Side-chain swaps in a minibinder against TraF

The target was the conjugal transfer protein TraF from Aliivibrio.

Target sequence: PEGPQGPEGPQGPEGPSGPDESAILDDMNDSLNDMASEISQGGLTPSEIDDMQAELDDMQTELDALPDSPEKAGVQEDIDELNNFLEDLES

Starting minibinder: SKKLIYDLMPWSKRNIKKAEAKMKMLKAQIASKKAYYKATKGSASKKQQQQAQASIKHDQQRYQRAKQSKKDVKKTLASLEKKAAA

Backbone model:
């Protein structure tokens, strides 16, 4: 019998490939950690805060398109927390 | 702001733990895939062997990425701890 696992995000014949959900989630985690590092340094201008909020909105749209998973839930939690941090900075 | 520093420390600690959990899961998955490959390669087709090796390599790359992420978030946490102590 064939081995129990193939790569996540199955592909068709060699050549074309679709997005790998785990790679997309890994990219989101990296972006969120980078934003947290920038927020931690302080001194963000209102324009920079607006840009980060727009980036989080774009990420939310992309996240919503992914199948449910524990990794997706973790990314959602991090987006929500960073939005809270940015809203606090605006007040 | 001190409030922001204290809010980001738990966030950073949580993300270090997420990276550690991912590394542990990937390490176990790699070990399982390697054992299965070793046990079955004598009867596997060339394509099946290549697919198994590619799958192991992909997990190894994900492991190294999680390790780097842990290292990066640890730097952020250390910076926050230093600011909190000042």
């Amino acid at each position: 019998p064939e081995g129990p696992q193939g790569p996540e995000g199955p592909q068709g014949p060699e050549g074309p490939s679709g997005p790998d959900e785990s790679a997309i989630l890994d990219d989101m985690n990296d972006s969120l950690n980078d934003m947290a590092s920038e927020i931690s340094q302080g001194g963000l201008t209102p324009s920079e805060i607006d840009d980060m909020q727009a980036e989080l909105d774009d990420m939310q749209t992309e996240l919503d398109a992914l199948p449910d998973s524990p990794e997706k839930a973790g990314v959602q939690e991090d987006i929500d927390e960073l939005n809270n941090f940015l809203e606090d900075l605006e007040s | 702001s001190k409030k922001l520093i204290y809010d980001l420390m738990p966030w950073s600690k949580r993300n270090i733990k997420k990276a550690e959990a991912k590394m542990k899961m990937l390490k176990a998955q790699i070990a399982s895939k390697k054992a299965y490959y070793k046990a079955t390669k004598g009867s596997a087709s060339k394509k099946q062997q290549q697919q198994a090796q590619a799958s192991i390599k992909h997990d190894q790359q994900r492991y190294q990425r999680a390790k780097q992420s842990k290292k990066d978030v640890k730097k952020t946490l250390a910076s926050l701890e230093k600011k909190a102590a000042a």

All structures and binding changes described here were computed for each variant, not measured.

Round 1 tried K18M. Lys18, on the binder's first helix, formed a salt bridge with the target's Asp78 and a hydrogen bond to the backbone of its Gly74. The variant underperformed in silico, and the starting design remained the parent sequence. No reliable pose emerged, but methionine can make neither polar interaction, which probably explains the loss.

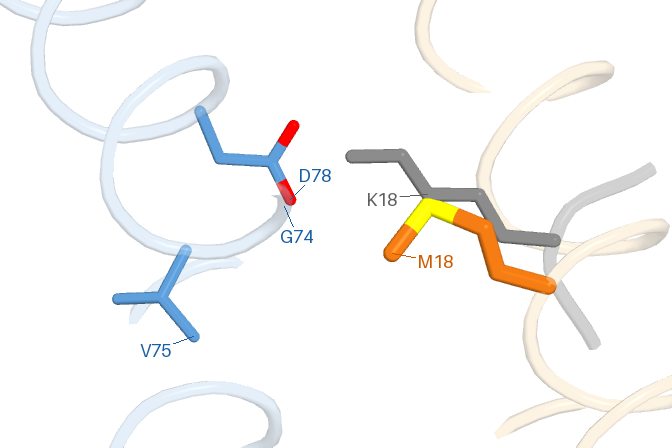
K18M, with the old side chain in gray, the new one in orange and target residues Gly74, Val75 and Asp78 in blue. These views use one predicted model apiece and draw its polar contacts as dashes; the discussion ignores those that don't recur across predictions.

Round 2 combined W11N+L80Q+K83V. Trp11, on the first helix, lay against TraF's Leu32, Asn33, Ala36, Asp78, Glu81, Leu82 and Phe85. On the second helix, Leu80 rested on the target's Ser40 and Lys83 hydrogen-bonded to that residue's backbone. The predicted effect was strongly negative, and the set was dropped. The binder could not be placed with confidence. Losing the broad tryptophan ring seems the likeliest cause, though the three swaps were not separated.

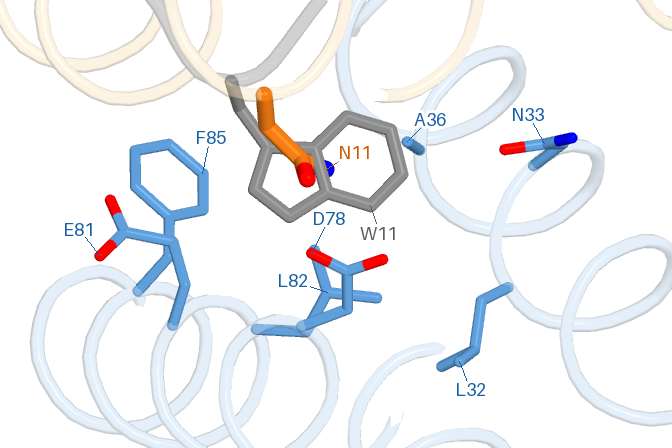
W11N among target residues Leu32, Ala36, Leu82 and Phe85.

In round 3, R65V replaced a second-helix arginine that lay against the target's Asp26 and Asp27 and paired with its Asp27 and Asp30. This was predicted to be damaging and was not kept. Valine only grazed Asp30, and the binder shifted, its Leu4 leaving TraF's Ile39 and its Trp11 leaving Asn33 and Phe85. A short, neutral side chain presumably could not hold this acidic stretch.

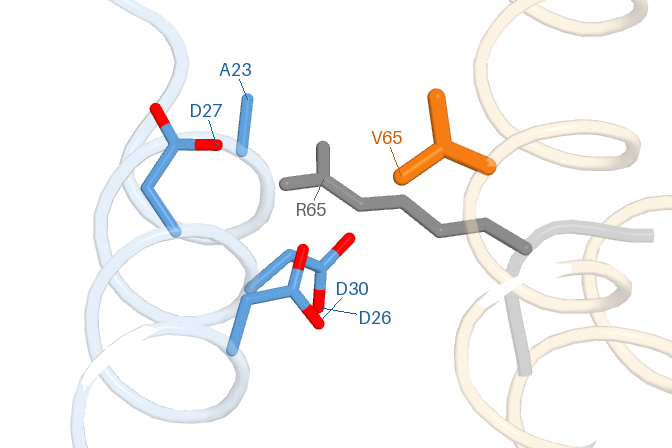
R65V beside target residues Asp26, Asp27 and Asp30.

Round 4 made R62E, one turn earlier, where the binder's arginine touched TraF's Ser22 and formed salt bridges with its Asp26 and Glu71. The variant underperformed the parent sequence in silico. The glutamate sat close to Asp26, and in the shifted pose the binder's Arg14 and Lys22 each lost a salt bridge. Repulsion in place of attraction is the natural reading.

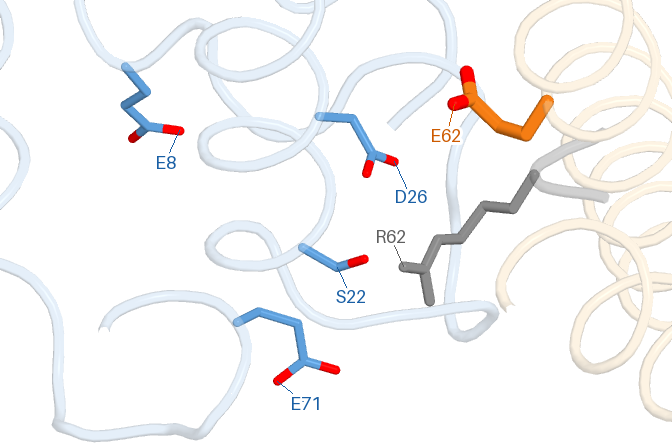
R62E with target residues Ser22, Asp26 and Glu71.

Round 5 tested W11K alone, replacing the ring that spanned the target surface from Leu32 and Ala36 to Leu82 and Phe85. It was predicted to be severely damaging, and tryptophan stayed. There was no trustworthy pose to inspect. Despite the acids nearby, a flexible, charged chain was probably a poor substitute for a flat ring on this partly hydrophobic patch.

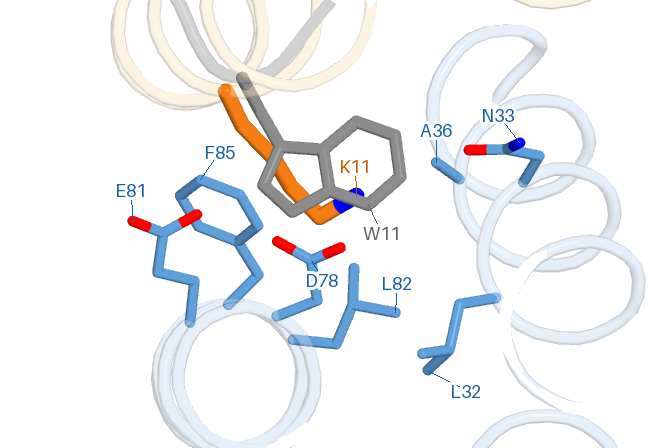
W11K among target residues Ala36, Asp78, Glu81, Leu82 and Phe85.

The swap in round 6 was S69D, at a second-helix serine that just brushed TraF's Asp30 and Asn33. The predicted effect was negative, so the parent sequence stood. The modelled complex was too uncertain to read, but a new carboxylate beside Asp30 would be expected to repel it.

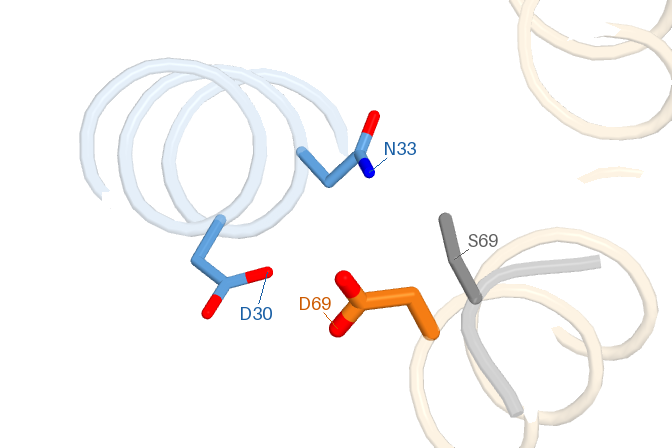
S69D next to target residues Asp30 and Asn33.

Round 7 tried W11H, at the tryptophan that covered the target's Ala36, Leu82 and Phe85 and their neighbors. This variant outperformed the starting design in silico and became the parent sequence. Histidine kept the packing against TraF's Asp78, Glu81 and Phe85, gave up the rest, and added a hydrogen bond to Glu81. A smaller ring with a polar edge may have fitted the acidic rim of the patch more comfortably.

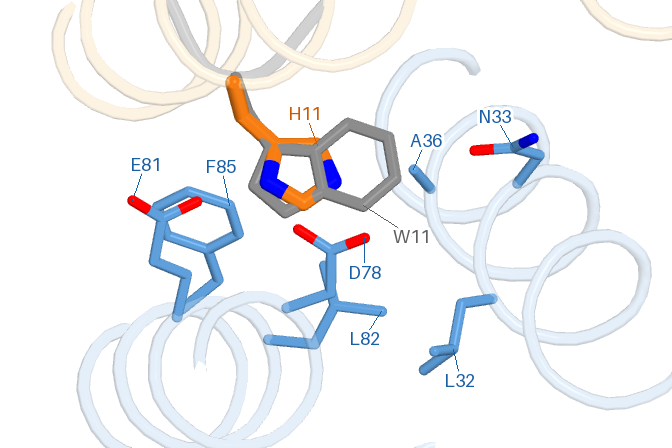
W11H among target residues Asp78, Glu81, Leu82 and Phe85.

Round 8 applied K18M to the new parent sequence, in which Lys18 still engaged the target's Asp78 and Gly74 backbone. The swap was predicted to be highly damaging and was discarded. Again no dependable pose was found. Losses on both backgrounds suggest that the lysine's charged tip mattered whether tryptophan or histidine occupied position 11.

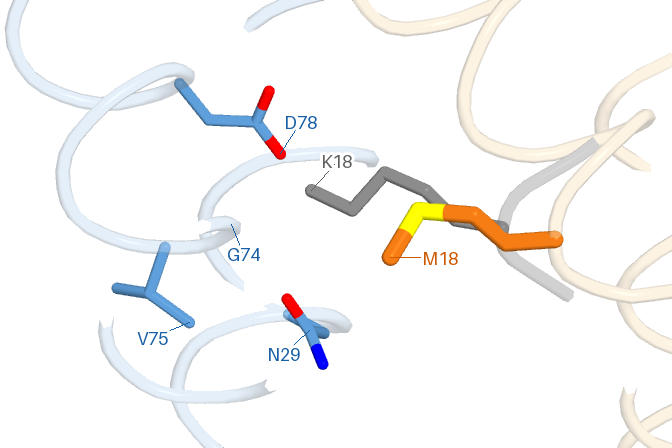
K18M laid onto the earlier design's pose, with target residues Asn29, Gly74 and Asp78.

In round 9, Y36R changed a first-helix tyrosine that made only glancing contact with Gln5, near the target's N-terminus. It was predicted to be tolerated, with no clear gain, and was not adopted. The arginine found no steady partner, so added positive charge seemed to do little this far from the main interface.

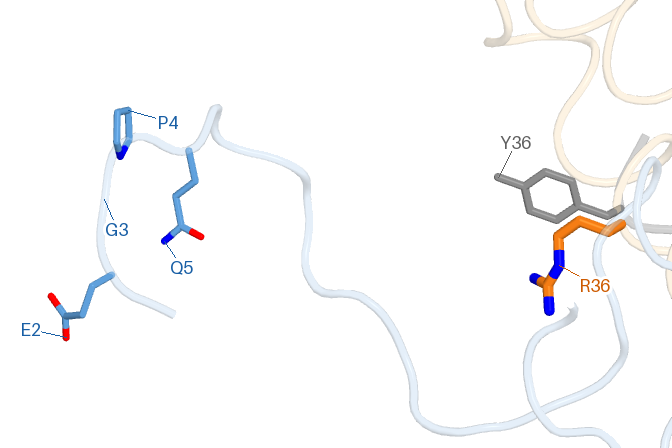
Y36R near target residues Glu2, Gly3, Pro4 and Gln5.

Round 10 made S55L, at a second-helix serine with no lasting contact with TraF. The predicted effect was neutral, and serine was retained. Although the pose moved, leucine did not engage the target either, and presumably had no surface to bury itself against.

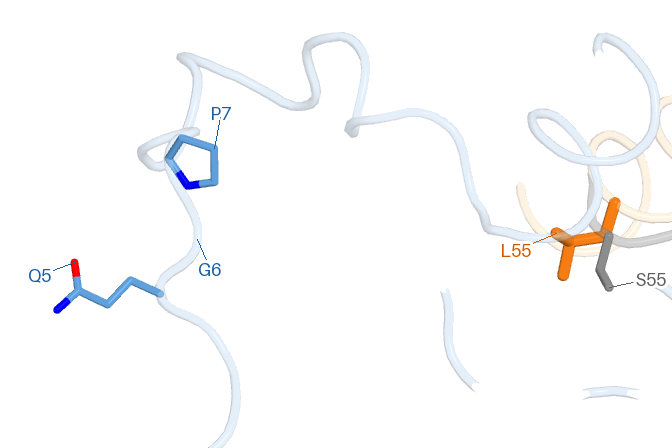
S55L with target residues Gln5, Gly6 and Pro7.

Round 11 brought together R62Q+R65Q+T76N on the second helix. The binder's Arg62 paired with TraF's Asp26, its Arg65 paired with Asp27 and Asp30, and its Thr76 rested on Ser37. The variant underperformed badly in silico and was set aside. It gave no convincing pose. Glutamine is polar but cannot form salt bridges, so the result fits the earlier single swaps of these arginines, although T76N may have contributed.

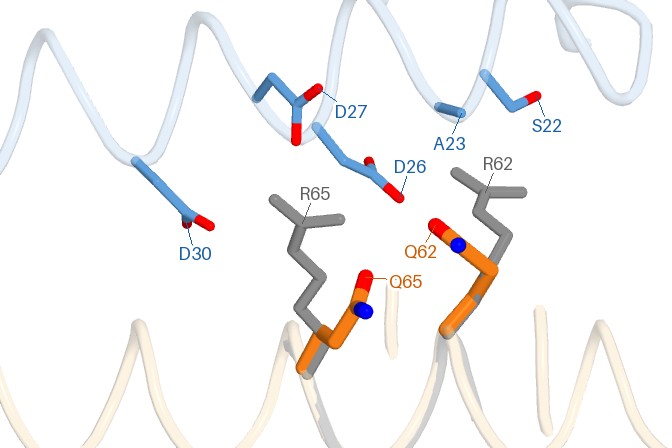
R62Q and R65Q laid onto the earlier design's pose, with target residues Ser22, Asp26, Asp27 and Asp30.

Round 12 tested M25Q, where the first-helix methionine had no consistent target partner. The variant performed about level with the parent sequence in silico and was not carried forward. Glutamine skimmed TraF's Glu71, while the binder's Lys33 picked up the target's Glu8 and its Tyr36 met Gly6 and Pro7. These contacts with a probably flexible segment apparently added little.

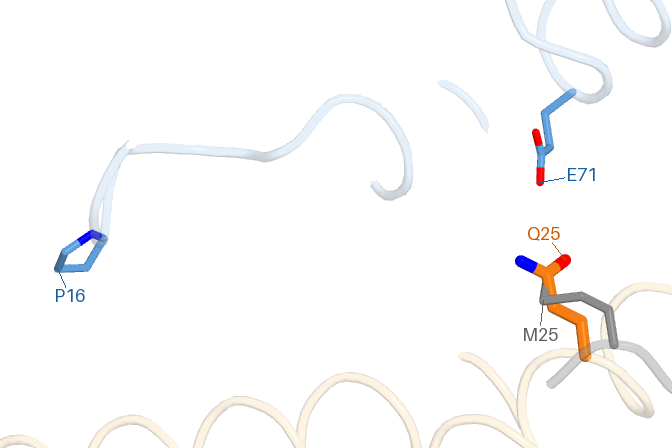
M25Q with target residues Pro16 and Glu71.

Round 13 tried Y36M, at the binder tyrosine that lightly touched the target's Gln5. The swap was predicted to be tolerated, leaving the parent sequence unchanged. The pose shifted and methionine made no stable contact. Like the arginine before it, this suggested a position with little say in the interface.

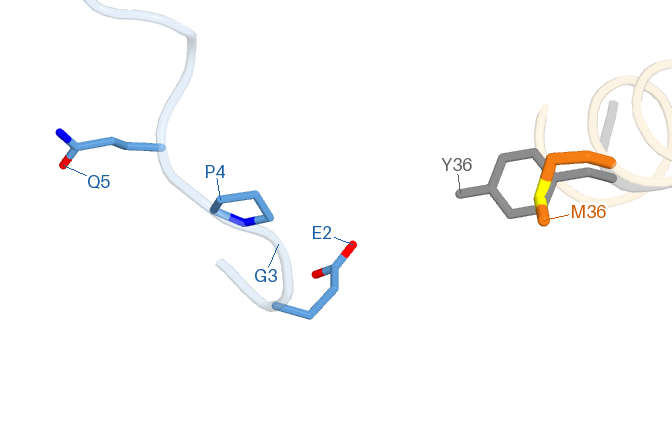
Y36M near target residues Glu2, Gly3, Pro4 and Gln5.

In round 14, V73L lengthened a second-helix side chain that sat against TraF's Asn33. The predicted effect was sharply negative, and valine stayed. Leucine still met Asn33, but the binder moved: its His11 left the target's Phe85 and picked up Asn33 and Ala36, and its Ser69 lost a hydrogen bond to Asn33. The extra bulk may have levered the helices out of their preferred fit.

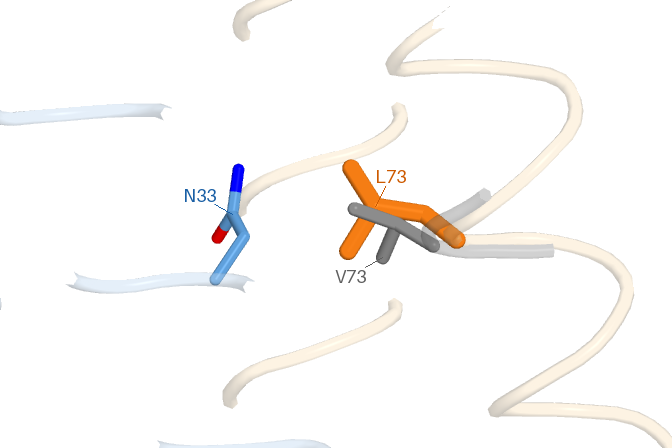
V73L against target residue Asn33.

Round 15 combined H11E+R14K+A52S. The binder's His11 lay on TraF's Asp78, Glu81 and Phe85, its Arg14 formed salt bridges with Glu77, Asp78 and Glu81, and its Ala52 had no regular contact. Together the swaps were predicted to be very damaging, and none was kept. The binder's placement was uncertain. Glutamate would put negative charge among the target's acids, and lysine may span them less well than arginine, but neither effect was isolated.

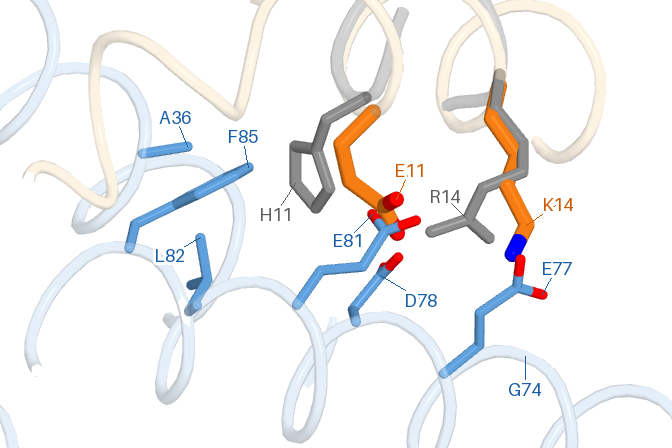
H11E and R14K laid onto the earlier design's pose, with target residues Glu77, Asp78, Glu81 and Phe85.

Round 16 made H11F+Y36H+H58F. In the parent sequence, His11 hydrogen-bonded to the target's Glu81 while touching Asp78 and Phe85, and the binder's Tyr36 and His58 only grazed TraF's Gln5 and Pro19, respectively. The combination was predicted to be advantageous, and all three swaps entered the parent sequence. In a shifted pose, Phe11 packed against the target's Ala36 and Leu82 as well as Asp78, Glu81 and Phe85. The binder's Phe58 settled on Pro19 and Ser22, its Asn15 reached Asn33, and its His36 had no steady partner. Better hydrophobic packing by either phenylalanine could account for the gain, and the credit cannot be divided.

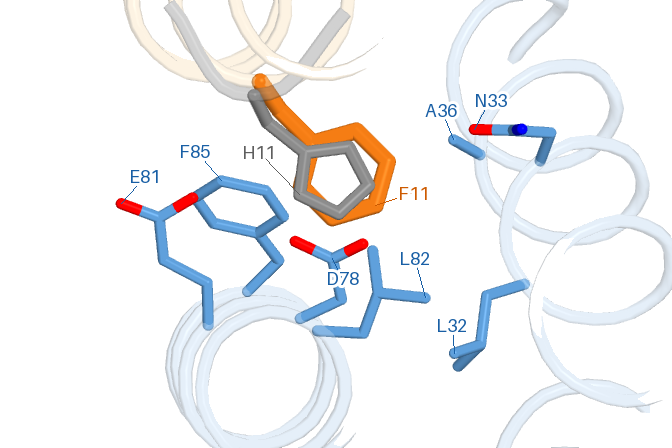
H11F among target residues Ala36, Asp78, Glu81, Leu82 and Phe85.

Round 17 tested F58A+R62H+K83M. The binder's Phe58 lay on TraF's Pro19 and Ser22, its Arg62 touched Ser22 and paired with Asp26, and its Lys83 bonded to the Ser40 backbone. The variant underperformed by a wide margin in silico and was dropped. Ala58 and Met83 lost steady contact with the target, His62 scarcely reached Ser22, and the salt bridge from the binder's Lys3 to Asp88 disappeared. Loosening both ends of the second helix's footprint at once was the likely cause.

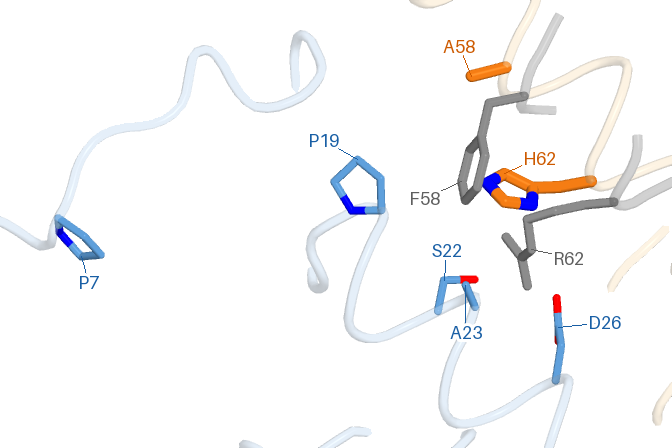
R62H and F58A with target residues Pro19, Ser22 and Asp26.

Round 18 tried L8I+R14H+Q50W. The binder's Leu8 nestled against the target's Ala36, Ile39, Ser40 and Phe85, its Arg14 bridged Glu77, Asp78 and Glu81, and its Gln50 made no persistent contact. The predicted effect was heavily negative, and the parent sequence was retained. Without a credible pose, the cause remains a guess: histidine lacks arginine's reach and dependable charge, and isoleucine's branching near the backbone may have disturbed the packing.

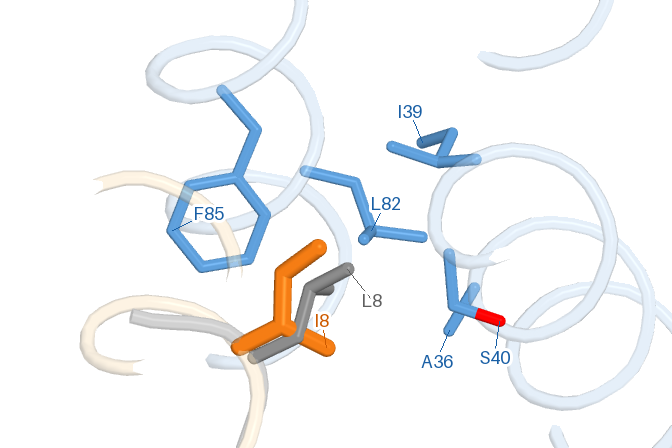
L8I laid onto the earlier design's pose, with target residues Ala36, Ile39, Ser40 and Phe85.

In round 19, P10R replaced a first-helix proline that had no steady contact with TraF. The variant outperformed the parent sequence in silico and was kept. Arg10 formed a salt bridge with the target's Glu81, and the binder's Leu4 gained packing against Leu89. The new charge pair probably helped, and removing a proline may also have steadied the helix.

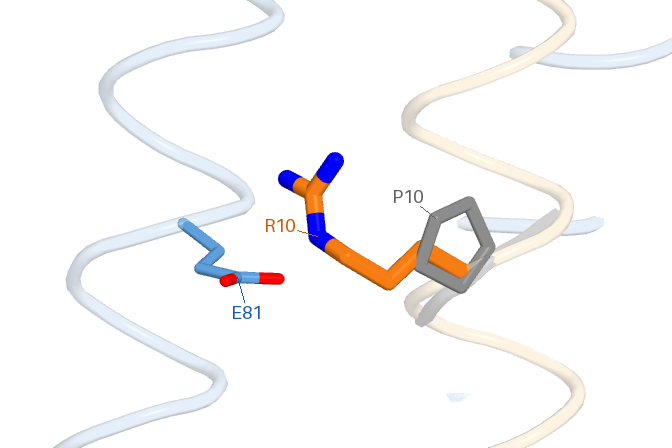
P10R beside target residue Glu81.

That variant was the best of the run. It differed from the start by P10R+W11F+Y36H+H58F and far outperformed it in silico, with a confidently predicted interface.

Final minibinder: SKKLIYDLMRFSKRNIKKAEAKMKMLKAQIASKKAHYKATKGSASKKQQQQAQASIKFDQQRYQRAKQSKKDVKKTLASLEKKAAA

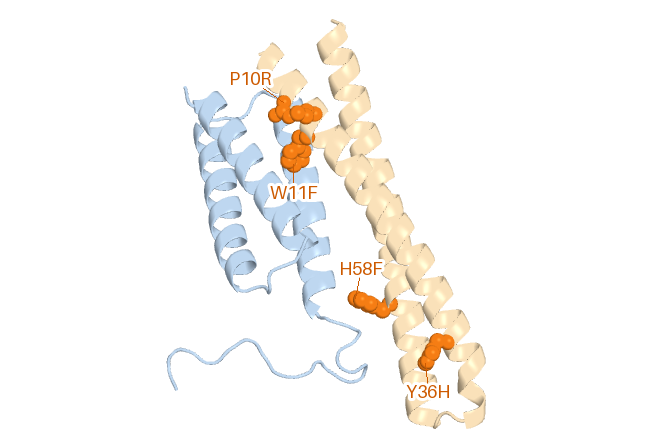
The whole final complex, with the target in pale blue, the binder in pale orange and the side chains that differ from the start as orange spheres.

The predictions favor a binder that covers TraF's hydrophobic patch and meets the surrounding acids with long, positive side chains. At the center, binder position 11 does best with an uncharged ring: histidine improved on tryptophan, and the best design carried phenylalanine against the target's Ala36, Leu82 and Phe85, though that swap was never tested alone. The binder's Leu4 and Leu8 extend the packing over Ile39 and Phe85, and position 73 prefers compact valine to leucine against the target's Asn33.

Around that core, the models favor the binder's Arg10, Arg14 and Lys18 facing TraF's Glu77, Asp78 and Glu81, and its Lys22, Arg62 and Arg65 facing Asp26, Asp27 and Asp30. Single swaps support this at positions 10, 18, 62 and 65. At the edge, the binder's Lys3 pairs with Asp88, and its Thr76, Leu80 and Lys83 line Ser37 and Ser40, though their individual worth is unknown. So is that of the binder's Phe58, which was not among the final interface contacts. Binder positions 25, 36 and 55 appear permissive. The predictions argue against neutralizing the paired basic residues, placing acids opposite the target's aspartates, replacing the ring at position 11 with a charged chain, or adding bulk at position 73.